# Designing a minibinder for a Chloroflexota sigma-70 family factor

The target, a sigma-70 family RNA polymerase sigma factor from Chloroflexota (possibly a single domain of it), posed a problem of mixed chemistry. Its largely helical site interleaved nonpolar and aromatic side chains with glutamates and arginines, so a binder had to cover greasy surface while accommodating charges of both signs. All structures and effects on binding described here were computed, and none was tested experimentally.

Target sequence: MTTDSELLSRLARSERQAFAEVYDTFSPGLYRYAYRLLGDAETAEECMAETFSRFLEALRRGKGPRDYLQAYLYRVAHNWITDFYHRSPPPADELPETQPAPDPLPESETIRREGQARLRAALAQLTPEQRQVIALKYLEELENEEVARILEKPVGAVKSLQHRALTSLKRLLTKDVTDDR

Starting binder, 65 residues: MKKLTRAELRYEVFKQLAIIAFRFINSNGKKSELEKVFNELVKKLGKKVDAKVIKYVRRLIRRFA

Here is the predicted structure of the unmutated complex.
């Protein structure tokens, strides 16, 4: 079993298969992470490719990570995504604004088909950090310590952020039940 | 047996180019040598290489400058 520390050691020794193993180990998760935050497959592919290109440049300059490779890669991806959003804000809030009159959806029939669209709309309404913590913790199933390293926050702050993100997400997904809660 | 989608092909091509770039890092490889290897890979893949792959690889090559 290869760990981040072992992979970094093999990269430092220029082992030929080490980079291929890093790519295969982390690229599926990075792609899913980027896709969930960006909502577009081609943009997620661009984010993933840019993340590894920046990693290669850091290695070339002697400034690559010394440990916690997973956290490094996710942080680079997140920074790219944040920068992308500043240049090209997504029209994420248009879904709720384009619903003119409340249609009484028959919950029993169409909830499953529309559940995916509701999830995407709800994620789009979270703050960038809230989306990030949901994606890292619940979709990529990372441990709290790993999430803390990616976010550069203490574990307690990660737990508070994730509680707030989950509370917001649940409210958005069950908005109505009449009340409460 | 199963034909690769365009996305799967982009993944594999970028992976191979990134591996090649990594090997050049520790050998004082020159940008022109990396371009030669890239051009040979593009020839081998032919029509399977699309404009997005070329864009990403040129971006990668510039980072060696």
């Amino acid at each position: 079993m290869t760990t981040d520390s072992e992979l970094l050691s093999r990269l430092a020794r220029s082992e030929r298969q080490a980079f291929a193993e890093v790519y295969d180990t982390f690229s599926p998760g990075l792609y899913r992470y980027a896709y969930r935050l960006l909502g577009d497959a081609e943009t997620a592919e661009e984010c993933m490719a840019e993340t590894f290109s920046r990693f290669l440049e850091a290695l070339r300059r002697g400034k690559g990570p010394r440990d916690y490779l997973q956290a490094y890669l996710y942080r680079v991806a997140h920074n790219w995504i944040t920068d992308f959003y500043h240049r090209s804000p997504p029209p994420a809030d248009e879904l709720p604004e384009t619903q003119p009159a409340p249609d009484p959806l028959p919950e029993s029939e169409t909830i499953r088909r529309e559940g995916q669209a509701r999830l995407r709309a709800a994620l789009a309404q979270l703050t960038p950090e809230q989306r990030q913590v949901i994606a890292l913790k619940y979709l990529e199933e990372l441990e709290n310590e790993e999430v803390a390293r990616i976010l550069e926050k203490p574990v307690g702050a990660v737990k508070s952020l994730q509680h707030r993100a989950l509370t917001s997400l649940k409210r958005l997904l069950t908005k109505d039940v009449t009340d409460d809660r | 047996m199963k034909k690769l989608t365009r996305a799967e092909l982009r993944y594999e091509v970028f992976k191979q180019l990134a591996i090649i770039a990594f090997r050049f890092i520790n050998s004082n490889g020159k940008k022109s040598e990396l371009e030669k290897v890239f051009n040979e890979l593009v020839k081998k893949l032919g029509k399977k290489v699309d404009a997005k792959v070329i864009k990403y690889v040129r971006r990668l090559i510039r980072r060696f400058a």

The binder met the site through helices 1 and 3. Each trial changed the current lead, initially the starting design, and was compared with it. Residues belong to the binder unless marked as the target's.

## Trial 1: K15S + F22T + F64Y

In silico, K15S + F22T + F64Y sharply lowered affinity. On helix 1, K15 had formed a salt bridge with target D24, and F22 had nestled among target L11, S14, F19, L56 and L59. On helix 3, F64 had touched target R60. The variant had no reliable bound structure. Threonine may have underfilled the space around F22, but the changes could not be separated.

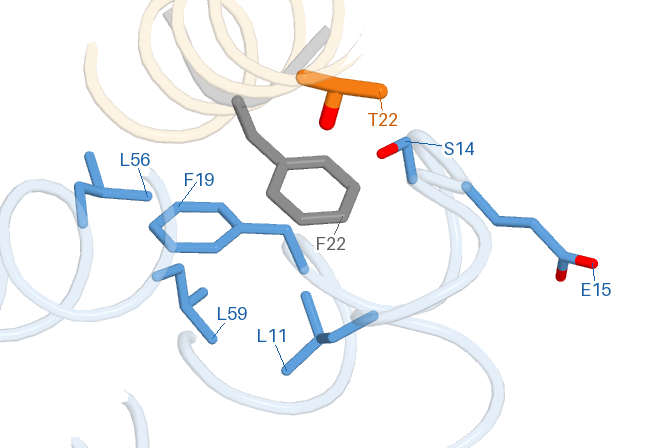
F22T beside target L11, F19, L56 and L59, with the old side chain gray, the new one orange and target residues blue. Each close-up shows one of several predicted models, with close polar atoms joined by dashes; the text counts only contacts that most of the models share.

## Trial 2: K15H + Y56K

K15H + Y56K likely made a far poorer binder, with no dependable pose. Histidine, shorter and mostly neutral, was probably a weak substitute for K15 opposite target D24. Lysine also removed the Y56 ring that had rested against target E46 and A49 from helix 3.

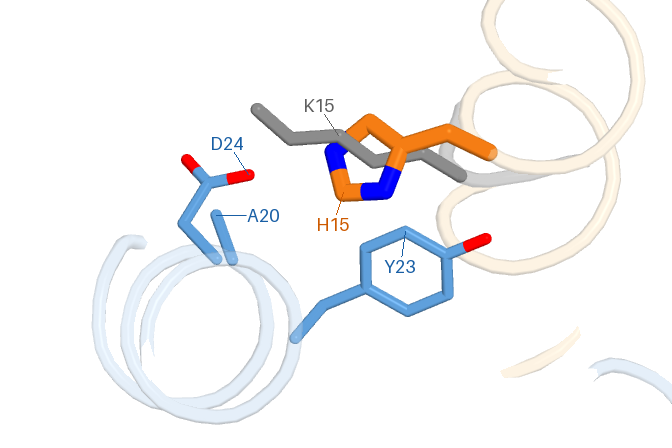
K15H overlaid on the earlier pose, with target A20, Y23 and D24.

## Trial 3: F22W + R63E

After F22W + R63E, the binder was predicted to hold the target much more loosely, and its placement was uncertain. R63, on helix 3, had formed salt bridges with target E50 and E57, which glutamate would be expected to repel. Tryptophan may also have fitted the F22 site poorly.

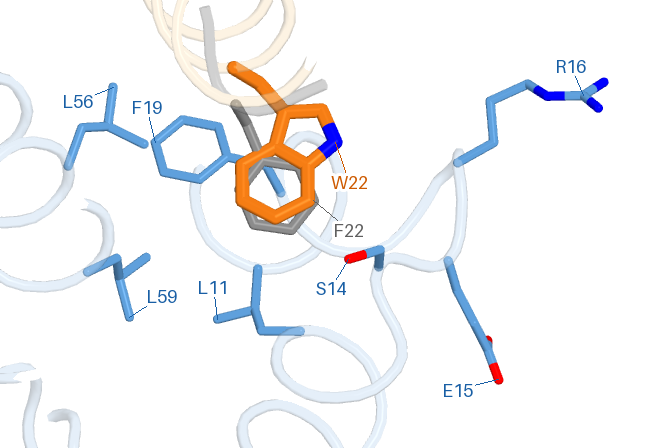
F22W among target L11, F19, L56 and L59.

## Trial 4: F14I + F22M

F14I + F22M was a large predicted loss for binding and yielded no trustworthy complex. Helix 1 gave up both the F14 ring, which had lain against target Y23 and A49, and the F22 ring. Both replacements were hydrophobic, suggesting that shape mattered at one or both positions.

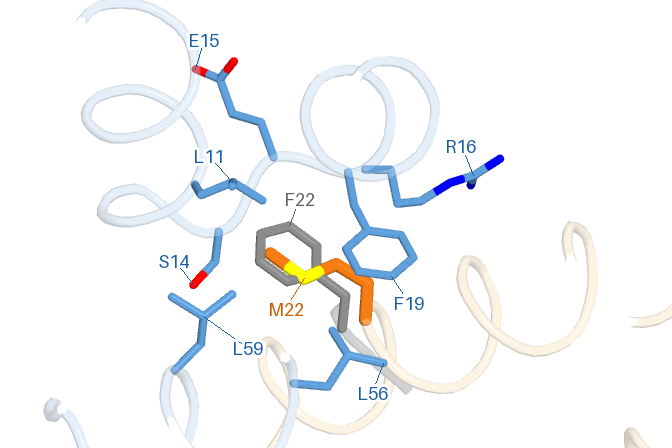
F22M among target L11, F19, L56 and L59.

## Trial 5: R10K + R23E + N26D

With R10K + R23E + N26D, all on helix 1, computed affinity worsened greatly. R10 had paired with target E45, and N26 had hydrogen-bonded to target S14. R23E might have relieved repulsion from target R16, but no credible pose emerged, and the cause remained unresolved.

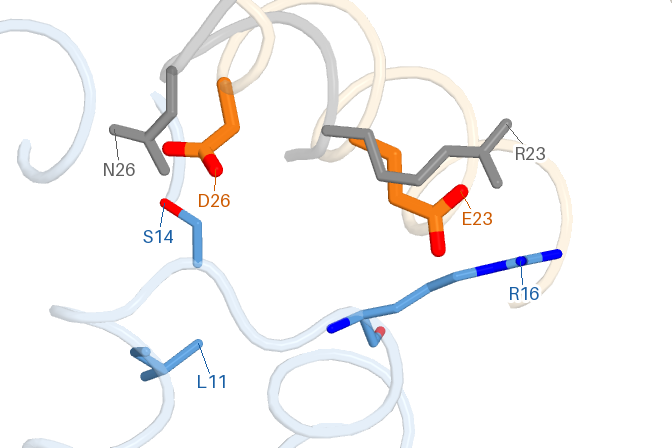
N26D and R23E overlaid on the earlier pose, with target L11, S14 and R16.

## Trial 6: F14H + K15V

In silico, F14H + K15V weakened binding severely and left the pose undefined. Histidine brought a polar ring to the F14 site beside target Y23 and A49, while valine could not keep the salt bridge to target D24. Every variant lacking K15 had fared badly, though each carried other changes.

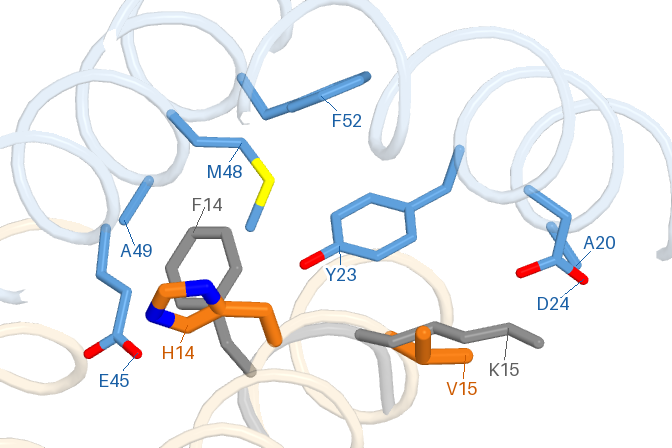
F14H and K15V overlaid on the earlier pose, with target Y23, D24 and A49.

## Trial 7: K52R + R59M

K52R + R59M, both on helix 3, likely made a better binder, and this became the current lead. K52 had paired with target E42, whereas the broader charged group of R52 reached both target E42 and E45. M59 gave up salt bridges to target E46 and E50 and lay against target E50 and S53 instead. R63 also gained a hydrogen bond to target S53. Together, the new contacts apparently outweighed those lost.

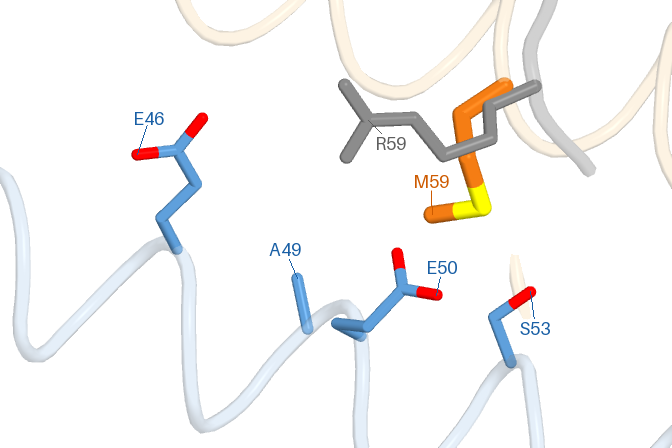
R59M with target E46, A49, E50 and S53.

## Trial 8: F22M + R63Y

After F22M + R63Y, the modeled hold on the target was far looser, without a reliable pose. Tyrosine could not reproduce the salt bridge from R63 to target E50, and flexible methionine again replaced the flat F22 ring. Either loss could have been responsible.

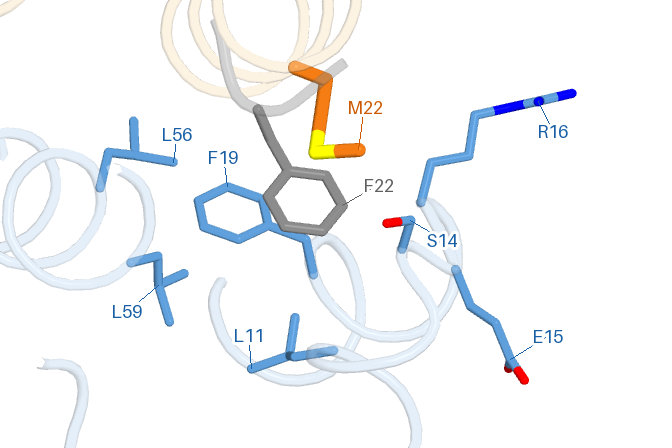
F22M overlaid on the earlier pose, with target L11, F19, L56 and L59.

## Trial 9: F14I + F64L

F14I + F64L was a predicted gain for binding and was carried forward. F14 had rested on target A49, while I14 only grazed target Y23, E45 and A49. L64 kept the packing of F64 against target L56 and E57, and met target R60 through a backbone hydrogen bond. These modest differences did not clearly explain the gain. Tolerance of I14 here pointed to F22M as the likelier problem in trial 4.

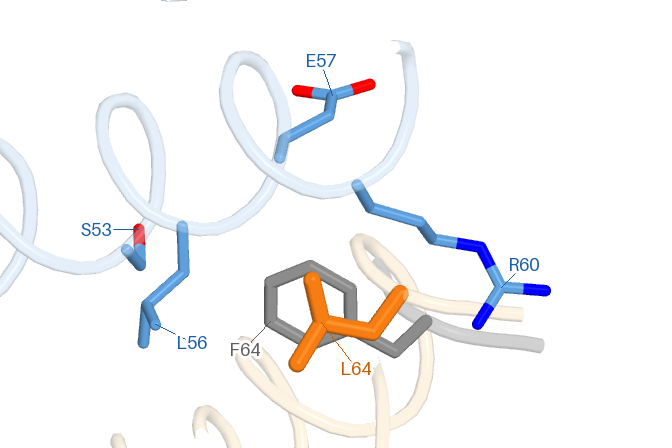
F64L with target S53, L56, E57 and R60.

## Trial 10: R10K + Y11E + R23E

With R10K + Y11E + R23E, predicted affinity fell steeply, and no convincing complex formed. Y11, on helix 1, had packed against target Y23 and M48 and hydrogen-bonded to target D24 and S27. Glutamate removed that ring and put negative charge near target D24. However, R10K and R23E, shared with trial 5, were also suspects.

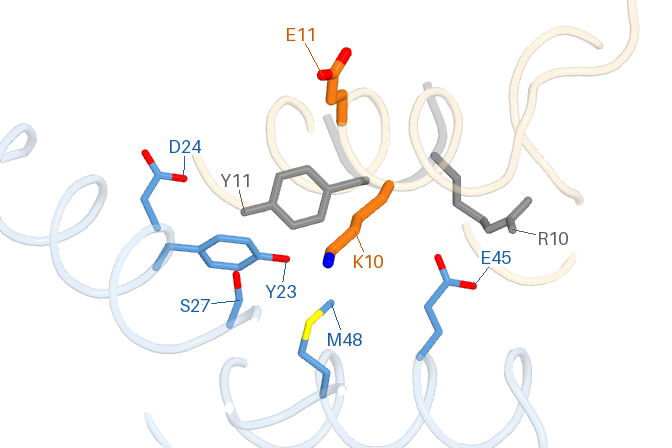
Y11E and R10K overlaid on the earlier pose, with target Y23, D24, S27 and E45.

## Trial 11: Q16E + I19L

In silico, Q16E + I19L left affinity about the same, and the current lead was kept. On helix 1, Q16 had no lasting contact, whereas E16 formed a salt bridge with target R16. L19 covered target R16, F19 and A20, as I19 had. The new ion pair brought no evident net benefit, perhaps because water competed for its charges.

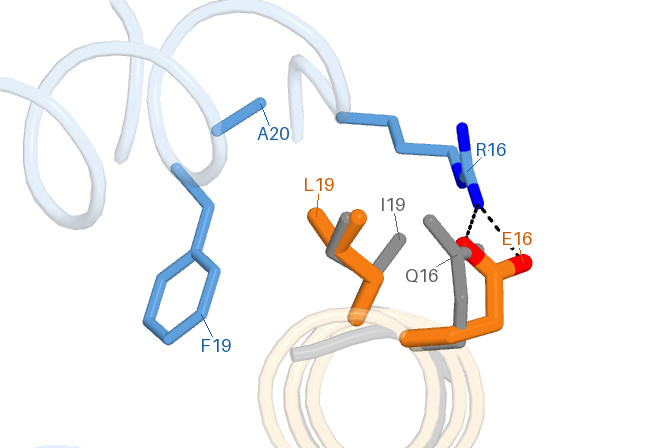
I19L and Q16E with target R16, F19 and A20.

## Trial 12: K55E + A65K

K55E + A65K likely made a much poorer binder, whose position could not be modeled reliably. K55, on helix 3, had formed a salt bridge with target E46, so glutamate probably turned attraction into repulsion. The terminal A65 had no consistent contact, although lysine there added positive charge near target R60.

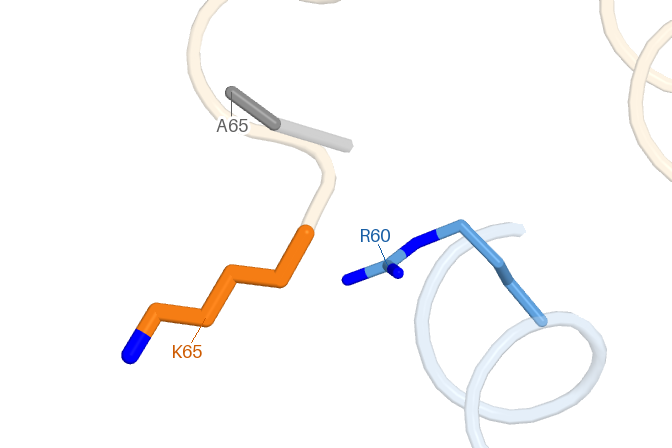
A65K with target R60.

## Trial 13: Q16E + A18S + I19L

After Q16E + A18S + I19L, the binder was predicted to hold the target more tightly, and it became the current lead. E16 and L19 behaved as in trial 11, so the comparison isolated A18S as the helpful addition in this setting. A18 had touched target F19 and Y23, while S18 touched only target F19. Nearby, Y11 gained a backbone hydrogen bond to target Y23, I14 packed against that residue, and K15 regained contact with target A20. Serine may have acted indirectly by reseating helix 1.

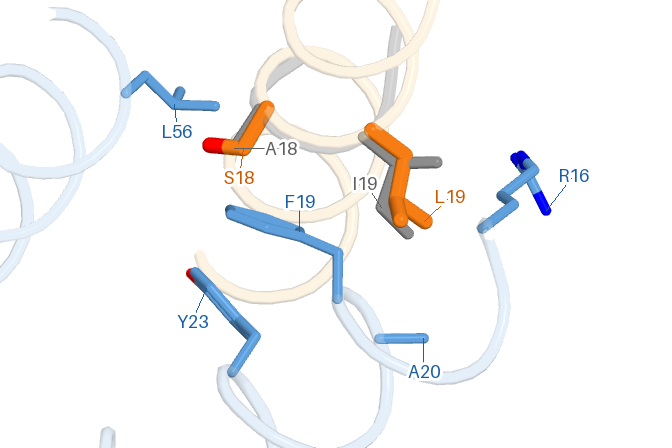
I19L and A18S with target R16, F19, A20 and Y23.

## Trial 14: Y11H + I61L

Y11H + I61L was computed to be roughly binding-neutral and was not retained. H11 kept the backbone hydrogen bond to target Y23. It exchanged packing on target Y23 and L105 for target E45 and M48, and a hydrogen bond to target D24 for one to target E45, apparently an even trade. Position 61, on helix 3, made no persistent contact with either side chain.

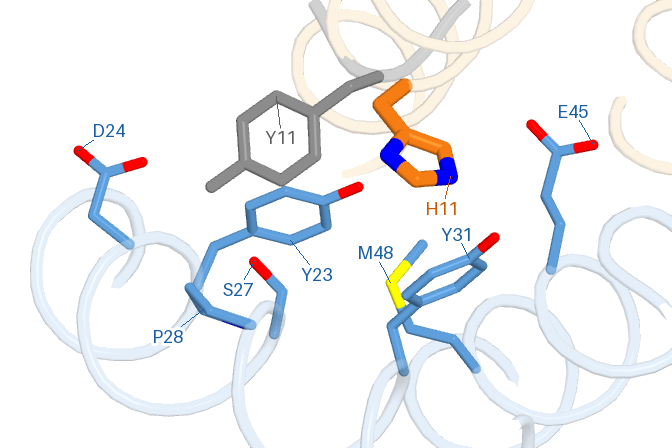
Y11H with target Y23, D24, E45 and M48.

## Trial 15: F22K + R63D

With F22K + R63D, modeled affinity worsened drastically, leaving no dependable pose. Lysine introduced charge into the largely nonpolar F22 site, beside target R16. Aspartate placed an acid where R63 had paired with target E50 and E57. Both were plausible mismatches.

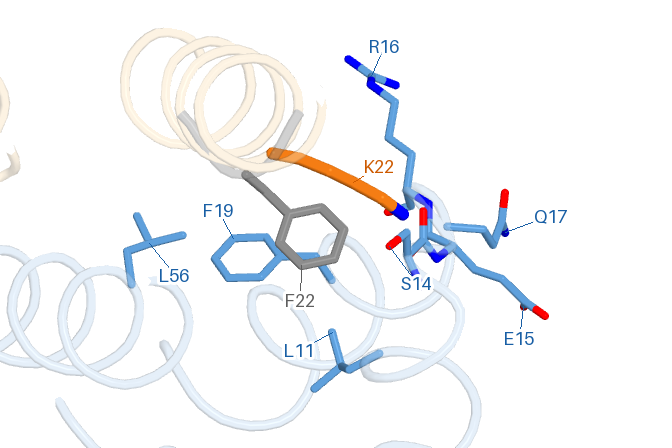
F22K overlaid on the earlier pose, with target L11, R16, F19 and L56.

## Trial 16: Y11H + V57A

In silico, Y11H + V57A did not appreciably alter affinity and was not adopted. H11 again hydrogen-bonded to target Y23 and E45, this time packing against target Y31 and E45. Neither V57 nor A57, on helix 3, engaged the target steadily. Position 11 thus seemed to accept either polar aromatic ring.

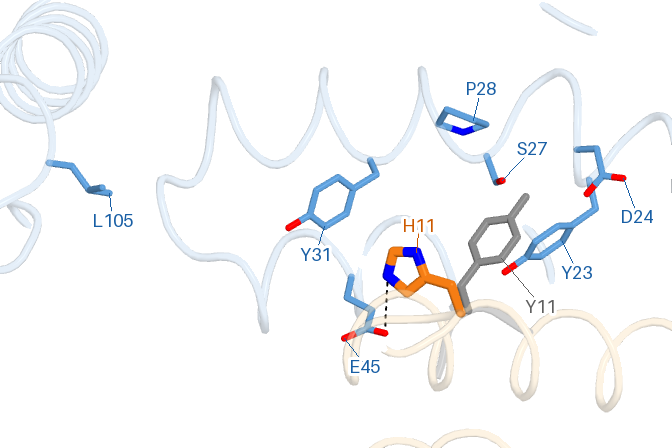
Y11H with target Y23, Y31, E45 and L105.

## Trial 17: F22M + R52N + R63Q

F22M + R52N + R63Q likely made a far weaker binder, with no credible placement. Neutral amides could not maintain the salt bridges from R52 to target E45 or from R63 to target E50 and E57. F22M, present in two earlier heavy losses, prevented attributing the result to charge alone.

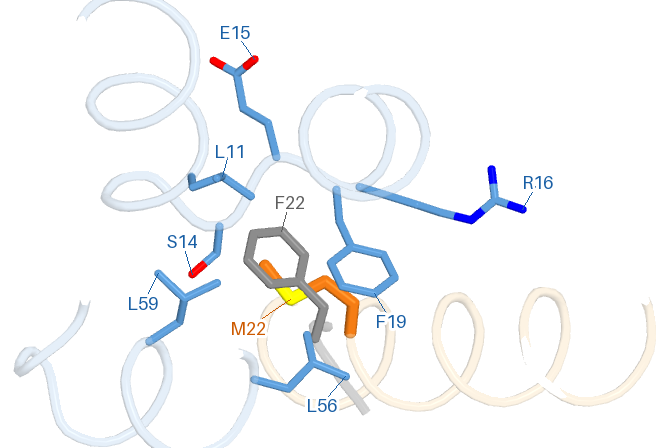
F22M among target L11, F19, L56 and L59.

## Trial 18: L19V + L64R

After L19V + L64R, the predicted hold was much looser, although a bound pose remained. The shorter V19 still touched target R16 and A20 but no longer reached target F19. R64 lost the packing of L64 against target L56, E57 and R60, possibly repelled by the last. The E16 salt bridge and the Y11 backbone hydrogen bond also disappeared, suggesting a wider loosening.

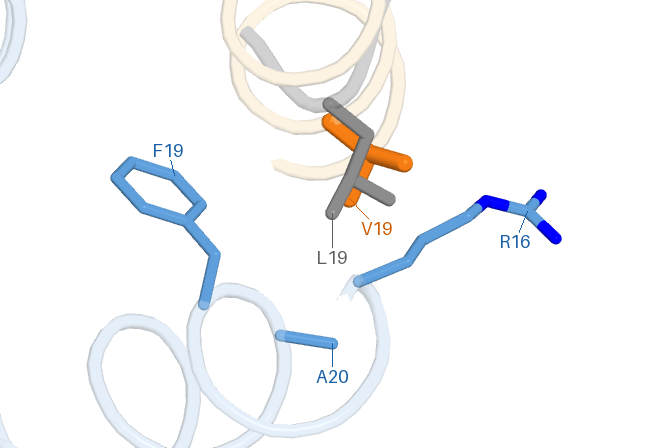
L19V with target R16, F19 and A20.

## What the predictions favored

The best design came from trial 13 and carried F14I + Q16E + A18S + I19L + K52R + R59M + F64L. Its interface was modeled with confidence, and its predicted binding was far better than that of the starting design.

Final binder: MKKLTRAELRYEVIKELSLIAFRFINSNGKKSELEKVFNELVKKLGKKVDARVIKYVRMLIRRLA

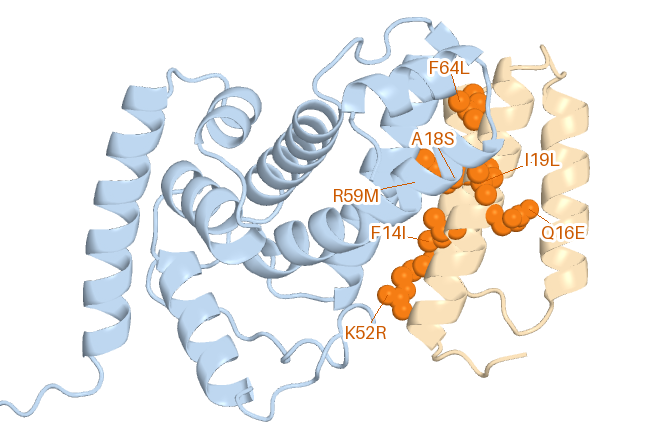
The final complex, with the target pale blue, the binder pale orange and side chains that differ from the start as orange spheres.

The predictions favored a nonpolar center built around F22, set among target L11, F19, L56 and L59. Every variant replacing it, whether with threonine, tryptophan, methionine or lysine, fared much worse, although it was never changed alone. Leucine or isoleucine suited position 19 against target F19, and leucine suited position 64 against target L56. Serine was preferred to alanine at 18, isoleucine was accepted at 14 and methionine at 59, and position 11 took tyrosine or histidine.

Around this center, the models favored positive side chains facing the target's acids: K15 at target D24, R10 and R52 at target E45, K55 at target E46, and R63 at target E50 and E57. Salt bridges were not uniformly valuable, since those of R59 proved dispensable and that of E16 brought no clear gain. The changes to avoid, all inferred from combined variants, were replacing F22, neutralizing or reversing the charge at 15, 55 or 63, placing an acid at 11, and pairing a shorter side chain at 19 with arginine at 64.